Substitutions in a nanobody designed against a DUF5104 protein

The target was a DUF5104 domain-containing protein from Eubacteriales, with the sequence: MFSQNSKKDIEDINKQISSFFEFIDGDIQEYSGDCASSSENNNGNKRIELDGMYHISTSKNEYYLNFYMVYKADDVPSDIGLSKIEIATEQTVNRENFMWDTSENGIFVVRE

The starting nanobody, numbered sequentially along its chain, was: EVQLVESGGGLVQAGGSLRLSCVASGITLRNKIMAWYRQPPGNERDWVATIFLGMTLYADSVKGRFTVSRDNAKNTLYLQMNSLEPEDTATYYCWDKRRNIWGQGTLVTVSS

A model of the two together, with the target as the first chain:
Amino acid sequence: MFSQNSKKDIEDINKQISSFFEFIDGDIQEYSGDCASSSENNNGNKRIELDGMYHISTSKNEYYLNFYMVYKADDVPSDIGLSKIEIATEQTVNRENFMWDTSENGIFVVRE
Amino acid sequence: EVQLVESGGGLVQAGGSLRLSCVASGITLRNKIMAWYRQPPGNERDWVATIFLGMTLYADSVKGRFTVSRDNAKNTLYLQMNSLEPEDTATYYCWDKRRNIWGQGTLVTVSS
């Protein structure tokens, strides 16, 4: 399930998914990382979010991946779902002017 | 209502150390992907370090010299900067990735 406020039409999302997984080169050998939930209650309106960040090693390359999703959002139901998942190579993350995507466009994002 | 406020910048001789602080209000830092960026005079904002839970990442230019950390009880993000060089001169910003919120910045000047 994808967040409605980050969505594009279905053809665009399919292109994003395809590009995202094609970007990962080689066989996954190991990964490490974690995810965490946070919750808040605002006058009876509950919100539960998940953030995650992972380092992924393949036979060919090293990657960082992060994601954000909303599991519960009583006051903004359109936020519910996967909002963003991003991937970049370790080389890209180490560039001096590197920045993860902050736009509201795109759910599956490759950072080159 | 959400604010990030940096402090601890100043003038320091090459080879010296500084510790920057970023105090958050309106959000809890514990479960957030947070980063430090810096903007040298007349240049673009460059990535310095990222922290998420126990995971820390550093730009190659600062590895071994800088350490990012977080004090959850004080809701404060830190950047310990050792072995400072004139090239480290910049305004330093903390950043909440998901909300795309920046602090106001704190100036670090490293004299030769």

Nothing was measured in the laboratory, and every structure and outcome here is a computed prediction.

The first candidate carried the binder substitutions L53M, R98S and R99N. L53 had packed against the target's D34 and A36, R98 had formed a salt bridge with its E49 and a hydrogen bond with its Y68, and R99 had no steady partner. Predicted affinity fell far below that of the starting design, which remained the baseline, the best design so far. No reliable pose emerged, although removing two arginines beside an acidic surface may have been costly.

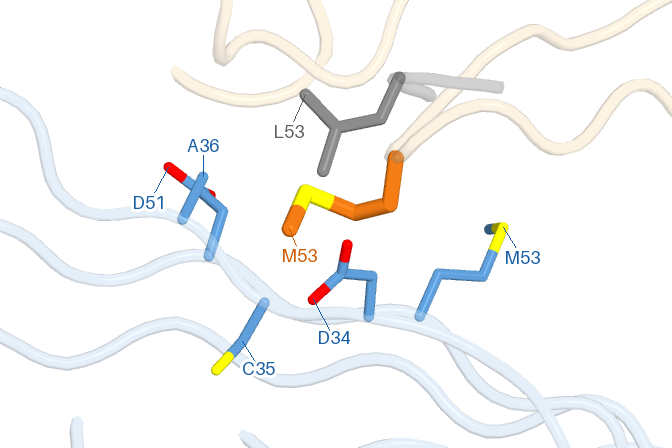
L53M overlaid on the baseline pose near target D34 and A36, with the old side chain gray, the new one orange and target residues blue. The close-ups each come from a single predicted structure, whose polar contacts are dashed; a bond that most other predictions lack is treated as absent in the text.

The next candidate combined F52Y, L57V and Y58R. The binder's F52 had rested on target C35, D51, G52 and M53, its L57 lay against target Y64, and its Y58 grazed target N94. Predicted binding showed a large loss. The complex was too uncertain to interpret, but an added hydroxyl at 52 or a shorter side chain at 57 could have disturbed the packing.

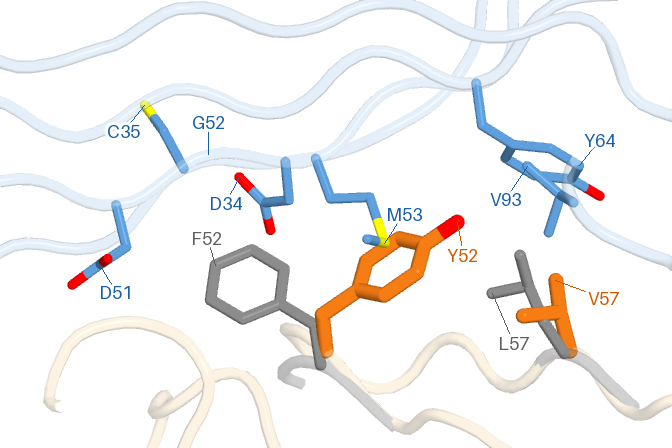
F52Y and L57V overlaid on the baseline pose near target C35, M53 and Y64.

L29I, I33Q and M55F followed. In the binder, L29 had no regular contact, while I33 touched target M53 and N66, and M55 touched target M53 and Y54. This candidate was likely a poorer binder than the baseline. It could not be placed with confidence, and no single substitution could be blamed.

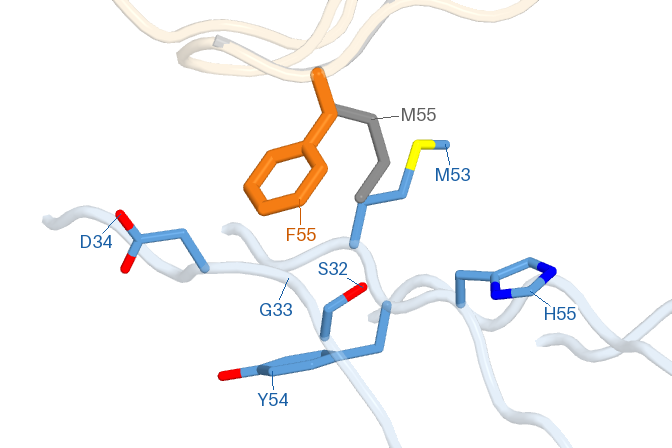
M55F overlaid on the baseline pose near target M53 and Y54.

L57R, R98K and N100D replaced the binder residues that met target Y64, E49 and Y68, and T102, respectively. According to the model, they likely diminished binding greatly. No dependable pose resulted. Lysine preserved the charge at 98, but the new charges at 57 and 100 may have suited those packing sites poorly.

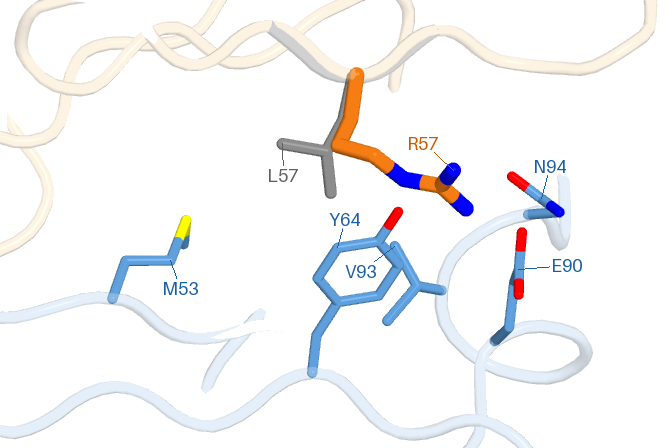
L57R overlaid on the baseline pose near target Y64 and V93.

Consider F52S and R98W, which altered the binder's ring over target C35 and M53 and its arginine beside target E49. Together they tended to worsen predicted binding sharply. The pose was uncertain, though serine could hardly have covered the surface that phenylalanine had.

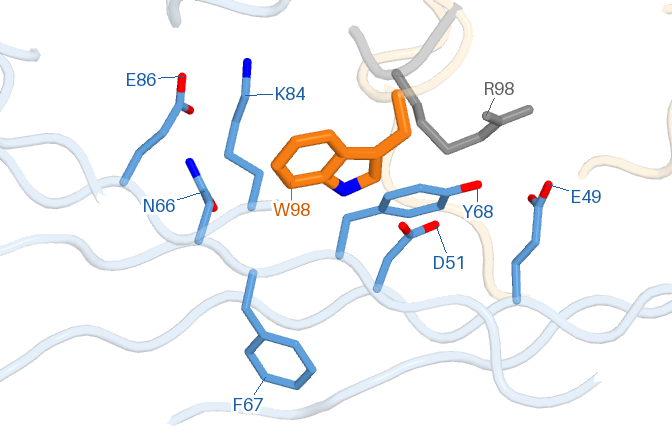
R98W near target E49, D51 and Y68.

R99K and N100I changed a binder arginine with no steady contact and an asparagine lying against target T102. Computed affinity decreased greatly relative to the baseline. With no trustworthy pose, the contacts did not explain why.

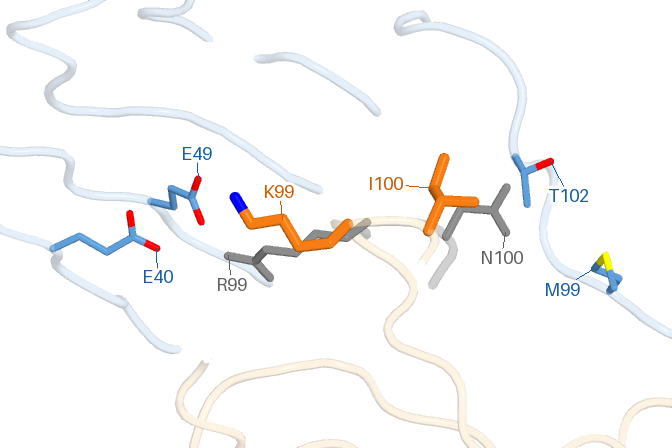
N100I and R99K near target E49, M99 and T102.

L53Q, R98K and R99N revisited the binder's leucine on target D34 and A36, its arginine at target E49 and Y68, and the unengaged arginine next door. The result was a large loss in predicted binding. The placement was unreliable, but retaining a positive charge at 98 had evidently not been enough in this combination.

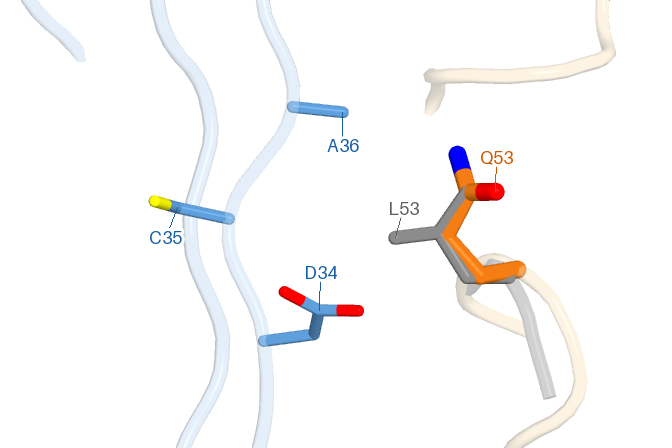
L53Q overlaid on the baseline pose near target D34 and A36.

I33L and Y58G altered the binder's contact with target M53 and N66 and its glancing contact with target N94. The candidate was likely a much poorer binder. No firm pose was found. Leucine is a modest change from isoleucine, whereas glycine may have loosened the binder's own structure.

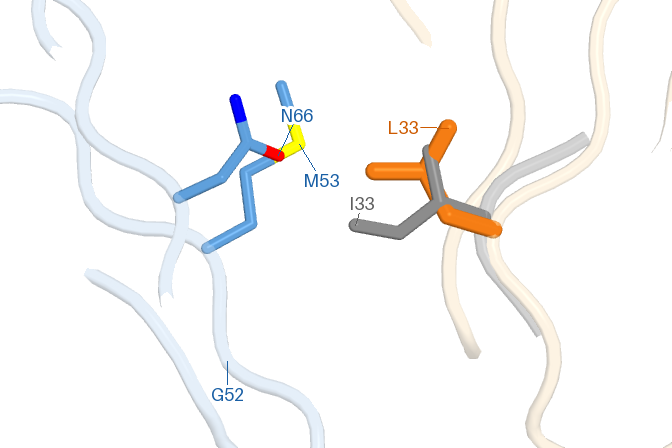
I33L near target M53 and N66.

N31F and R98E came next. The binder's N31 had hydrogen-bonded to the backbone of target S37, and its R98 had paired with target E49. In the model, the substitutions likely weakened binding severely. The pose was doubtful, but a phenylalanine side chain cannot form that hydrogen bond, and glutamate would be expected to repel E49.

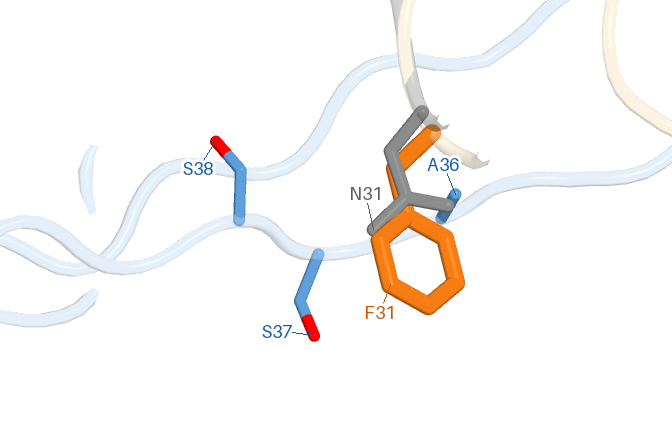
N31F near target A36, S37 and S38.

Y58R, R99S and N100Q changed binder residues with little target contact, chiefly that of N100 with target T102. They tended to worsen predicted binding by a wide margin. No convincing complex formed, and the sparse original contacts offered no explanation.

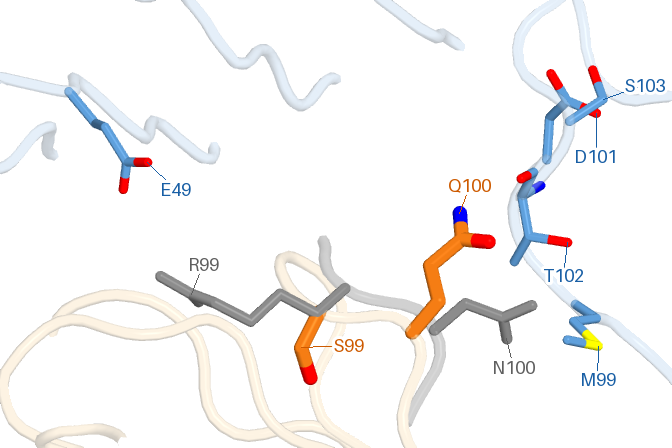
N100Q and R99S overlaid on the baseline pose near target E49 and T102.

N31I, M55V and N100S replaced the binder's partners for target S37, M53 and Y54, and T102, respectively. Predicted affinity decreased relative to the baseline. The pose remained unresolved, although losing the polar group at 31 or the reach of methionine at 55 could have contributed.

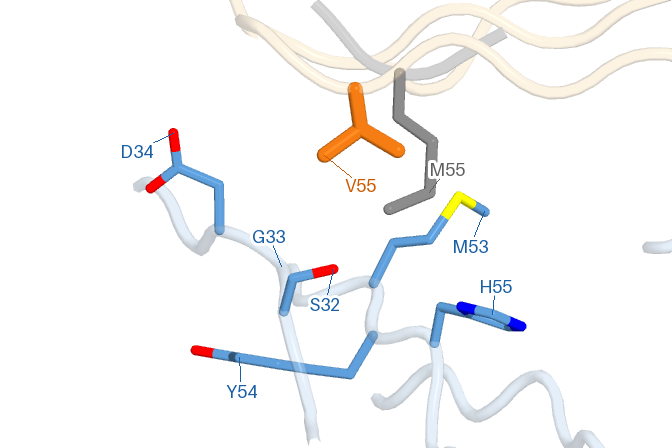
M55V near target M53 and Y54.

I33Q was then paired with K97L. The binder's I33 had packed on target M53 and N66, while its K97 had hydrogen-bonded to target N66, formed a salt bridge with E86 and leaned on W100. The result was a gain in predicted binding, and this candidate became the baseline.

The new Q33 hydrogen-bonded to target D51, N66 and the G52 backbone, and L97 kept the contact with target W100. Elsewhere, binder T28 and K32 engaged target E40, and binder R98 shifted from target E49 to D51. Glutamine plausibly suited these polar neighbors and took over lysine's bond to N66. However, I33Q had also appeared in an earlier candidate that fared worse, so its value may have depended on its companions, and neither substitution was tested alone.

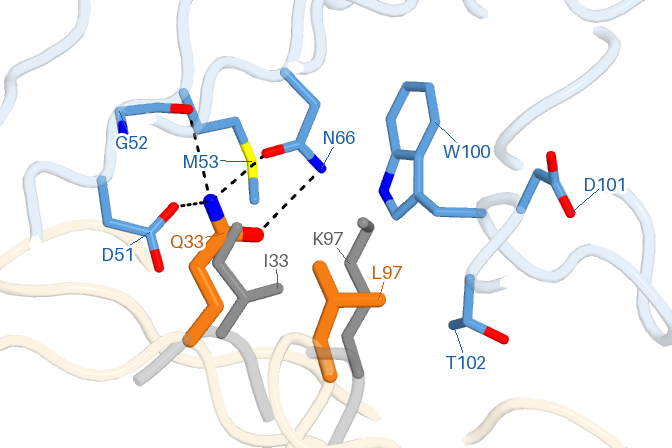
I33Q and K97L near target D51, G52, N66 and W100.

On this baseline, G26N, R98L and N100V were introduced. Binder G26 had brushed target E40, and N100 had hydrogen-bonded to target T102. Binder R98 had a salt bridge with target D51, hydrogen bonds with N66 and the F67 backbone, and packing against Y68. The candidate was likely a far poorer binder. Its pose was unreliable, but greasy side chains at 98 and 100 may have fitted badly among polar partners.

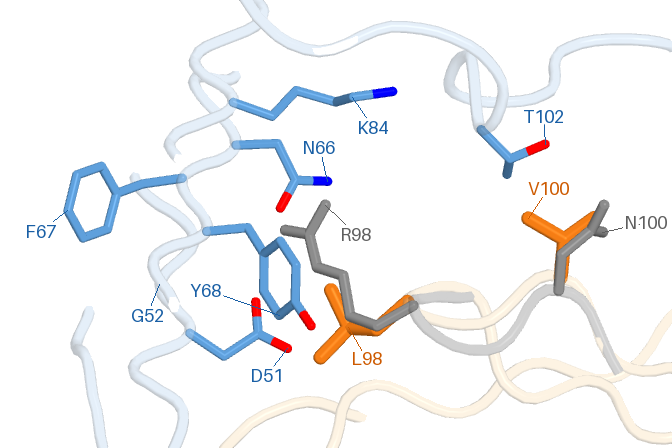
R98L and N100V overlaid on the baseline pose near target D51, Y68 and T102.

K32L and L57S affected the binder's salt bridge with target E40 and its packing on target Y64. The model suggested that they greatly diminished binding. No confident placement was obtained. Losing either the charge at 32 or the hydrophobic bulk at 57 could have been responsible.

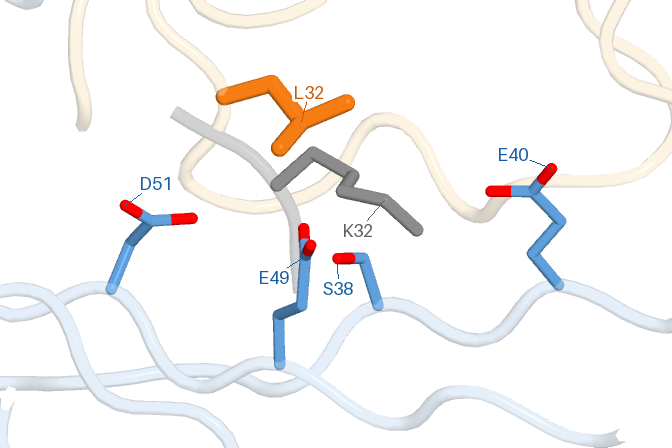
K32L near target S38, E40 and E49.

Consider next Q33H, M55Y and R99K. Binder Q33 had bonded to target D51, G52 and N66, M55 had rested on target M53, and R99 now paired with target E49 while lying near the like-charged R47. The combination tended to worsen predicted binding considerably. The structure was uncertain, though rigid rings may have fitted less well than the flexible side chains they replaced.

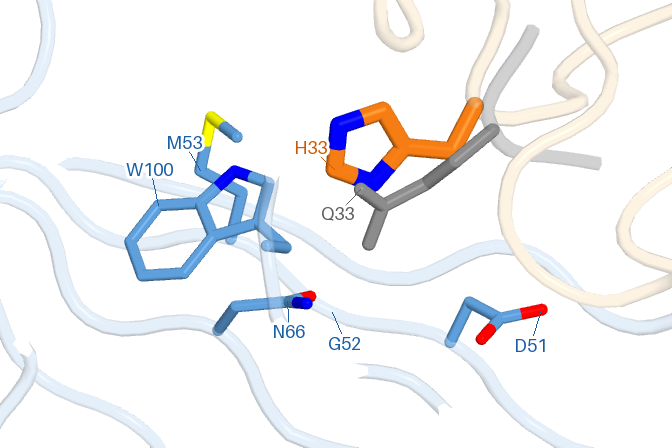
Q33H near target D51, G52 and N66.

K32R, G54S and R98G were then combined. Binder K32 had paired with target E40, G54 had no steady partner, and R98 had engaged target D51, N66, F67 and Y68. Predicted affinity increased greatly, and this candidate became the baseline.

R32 formed a salt bridge with target E49 and a hydrogen bond with S38. S54 still had no steady contact, and G98 only skimmed target D51 and Y68. Binder Q33 lost its hydrogen bonds to target D51 and G52, binder N31 gained packing on target S37, and binder Y37 switched its hydrogen bond from the backbone of target F98 to that of W100. Glycine may have let the loop settle while R32 supplied positive charge nearby, although the substitutions were not separated. R98, despite its many contacts, had proved dispensable in this setting.

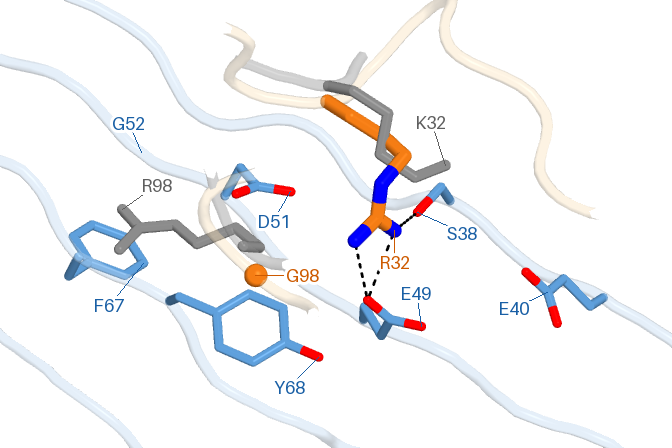
R98G and K32R near target S38, E49, D51 and Y68.

N31D and L97N followed. Binder N31 had packed on target A36 and S37 and bonded to the S37 backbone, and L97 now lay against target Y68. The result was a loss in predicted binding. D31 retained only the A36 contact, while N97 traded the Y68 packing for hydrogen bonds to target D51 and N66. Binder W47 also lost target W100, and binder K63 lost target N94, though some new packing appeared around target M99, W100 and T102. The added hydrogen bonds apparently did not repay the losses, and aspartate may have been unwelcome on an acidic target.

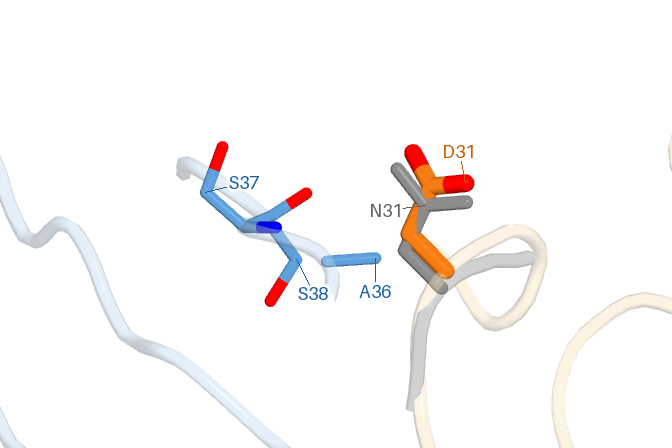
N31D near target A36, S37 and S38.

F52L and L53F exchanged neighboring binder side chains. F52 had covered target D34 to A36 and D51 to M53, and L53 had touched target D34 and A36. The candidate was likely a far poorer binder than the baseline. No reliable pose emerged, but since the composition was unchanged, the position of the ring probably mattered.

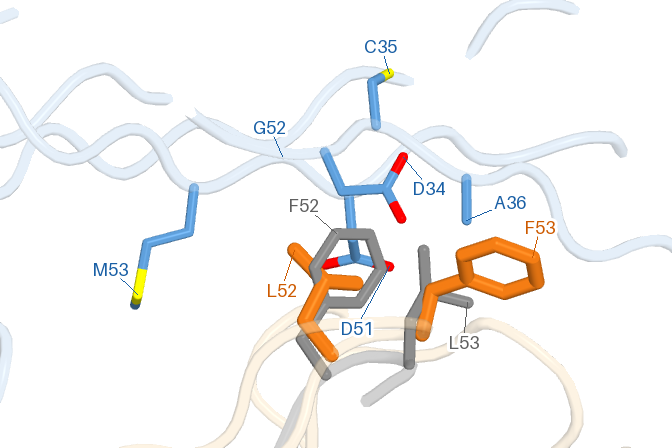
F52L and L53F near target D34, A36 and M53.

The best design overall carried I33Q and K97L together with K32R, G54S and R98G. It had a confidently modelled interface and far better predicted binding than the start.

Its sequence was: EVQLVESGGGLVQAGGSLRLSCVASGITLRNRQMAWYRQPPGNERDWVATIFLSMTLYADSVKGRFTVSRDNAKNTLYLQMNSLEPEDTATYYCWDLGRNIWGQGTLVTVSS

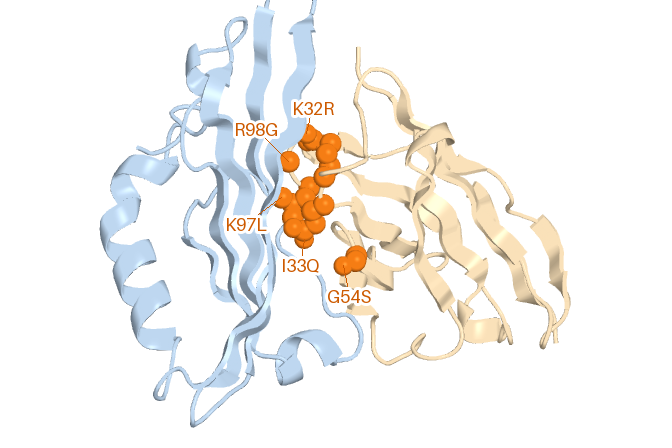
The final complex, with the target pale blue, the binder pale orange and side chains that differ from the start shown as orange spheres.

The predictions favored a binder that covered the target's strands with hydrophobic side chains: a phenyl ring at 52 over target C35, G52 and M53, leucine at 53 on A36, methionine at 55 on M53, leucine at 57 on Y64 and leucine at 97 on Y68. Beside these, they favored neutral amides at binder 31 and 33 for the target's S37 backbone and N66, arginines at 32 and 99 for its E49, asparagine at 100 for its T102 backbone, and glycine at 98. The binder's Y37, W47, W95 and W102, never varied, held the target's loop from F98 to T102.

The predictions disfavored candidates that added negative charge, shrank or moved the ring at 52, or replaced the leucines with polar residues. Because every candidate combined substitutions, these preferences apply most securely to the combinations tried.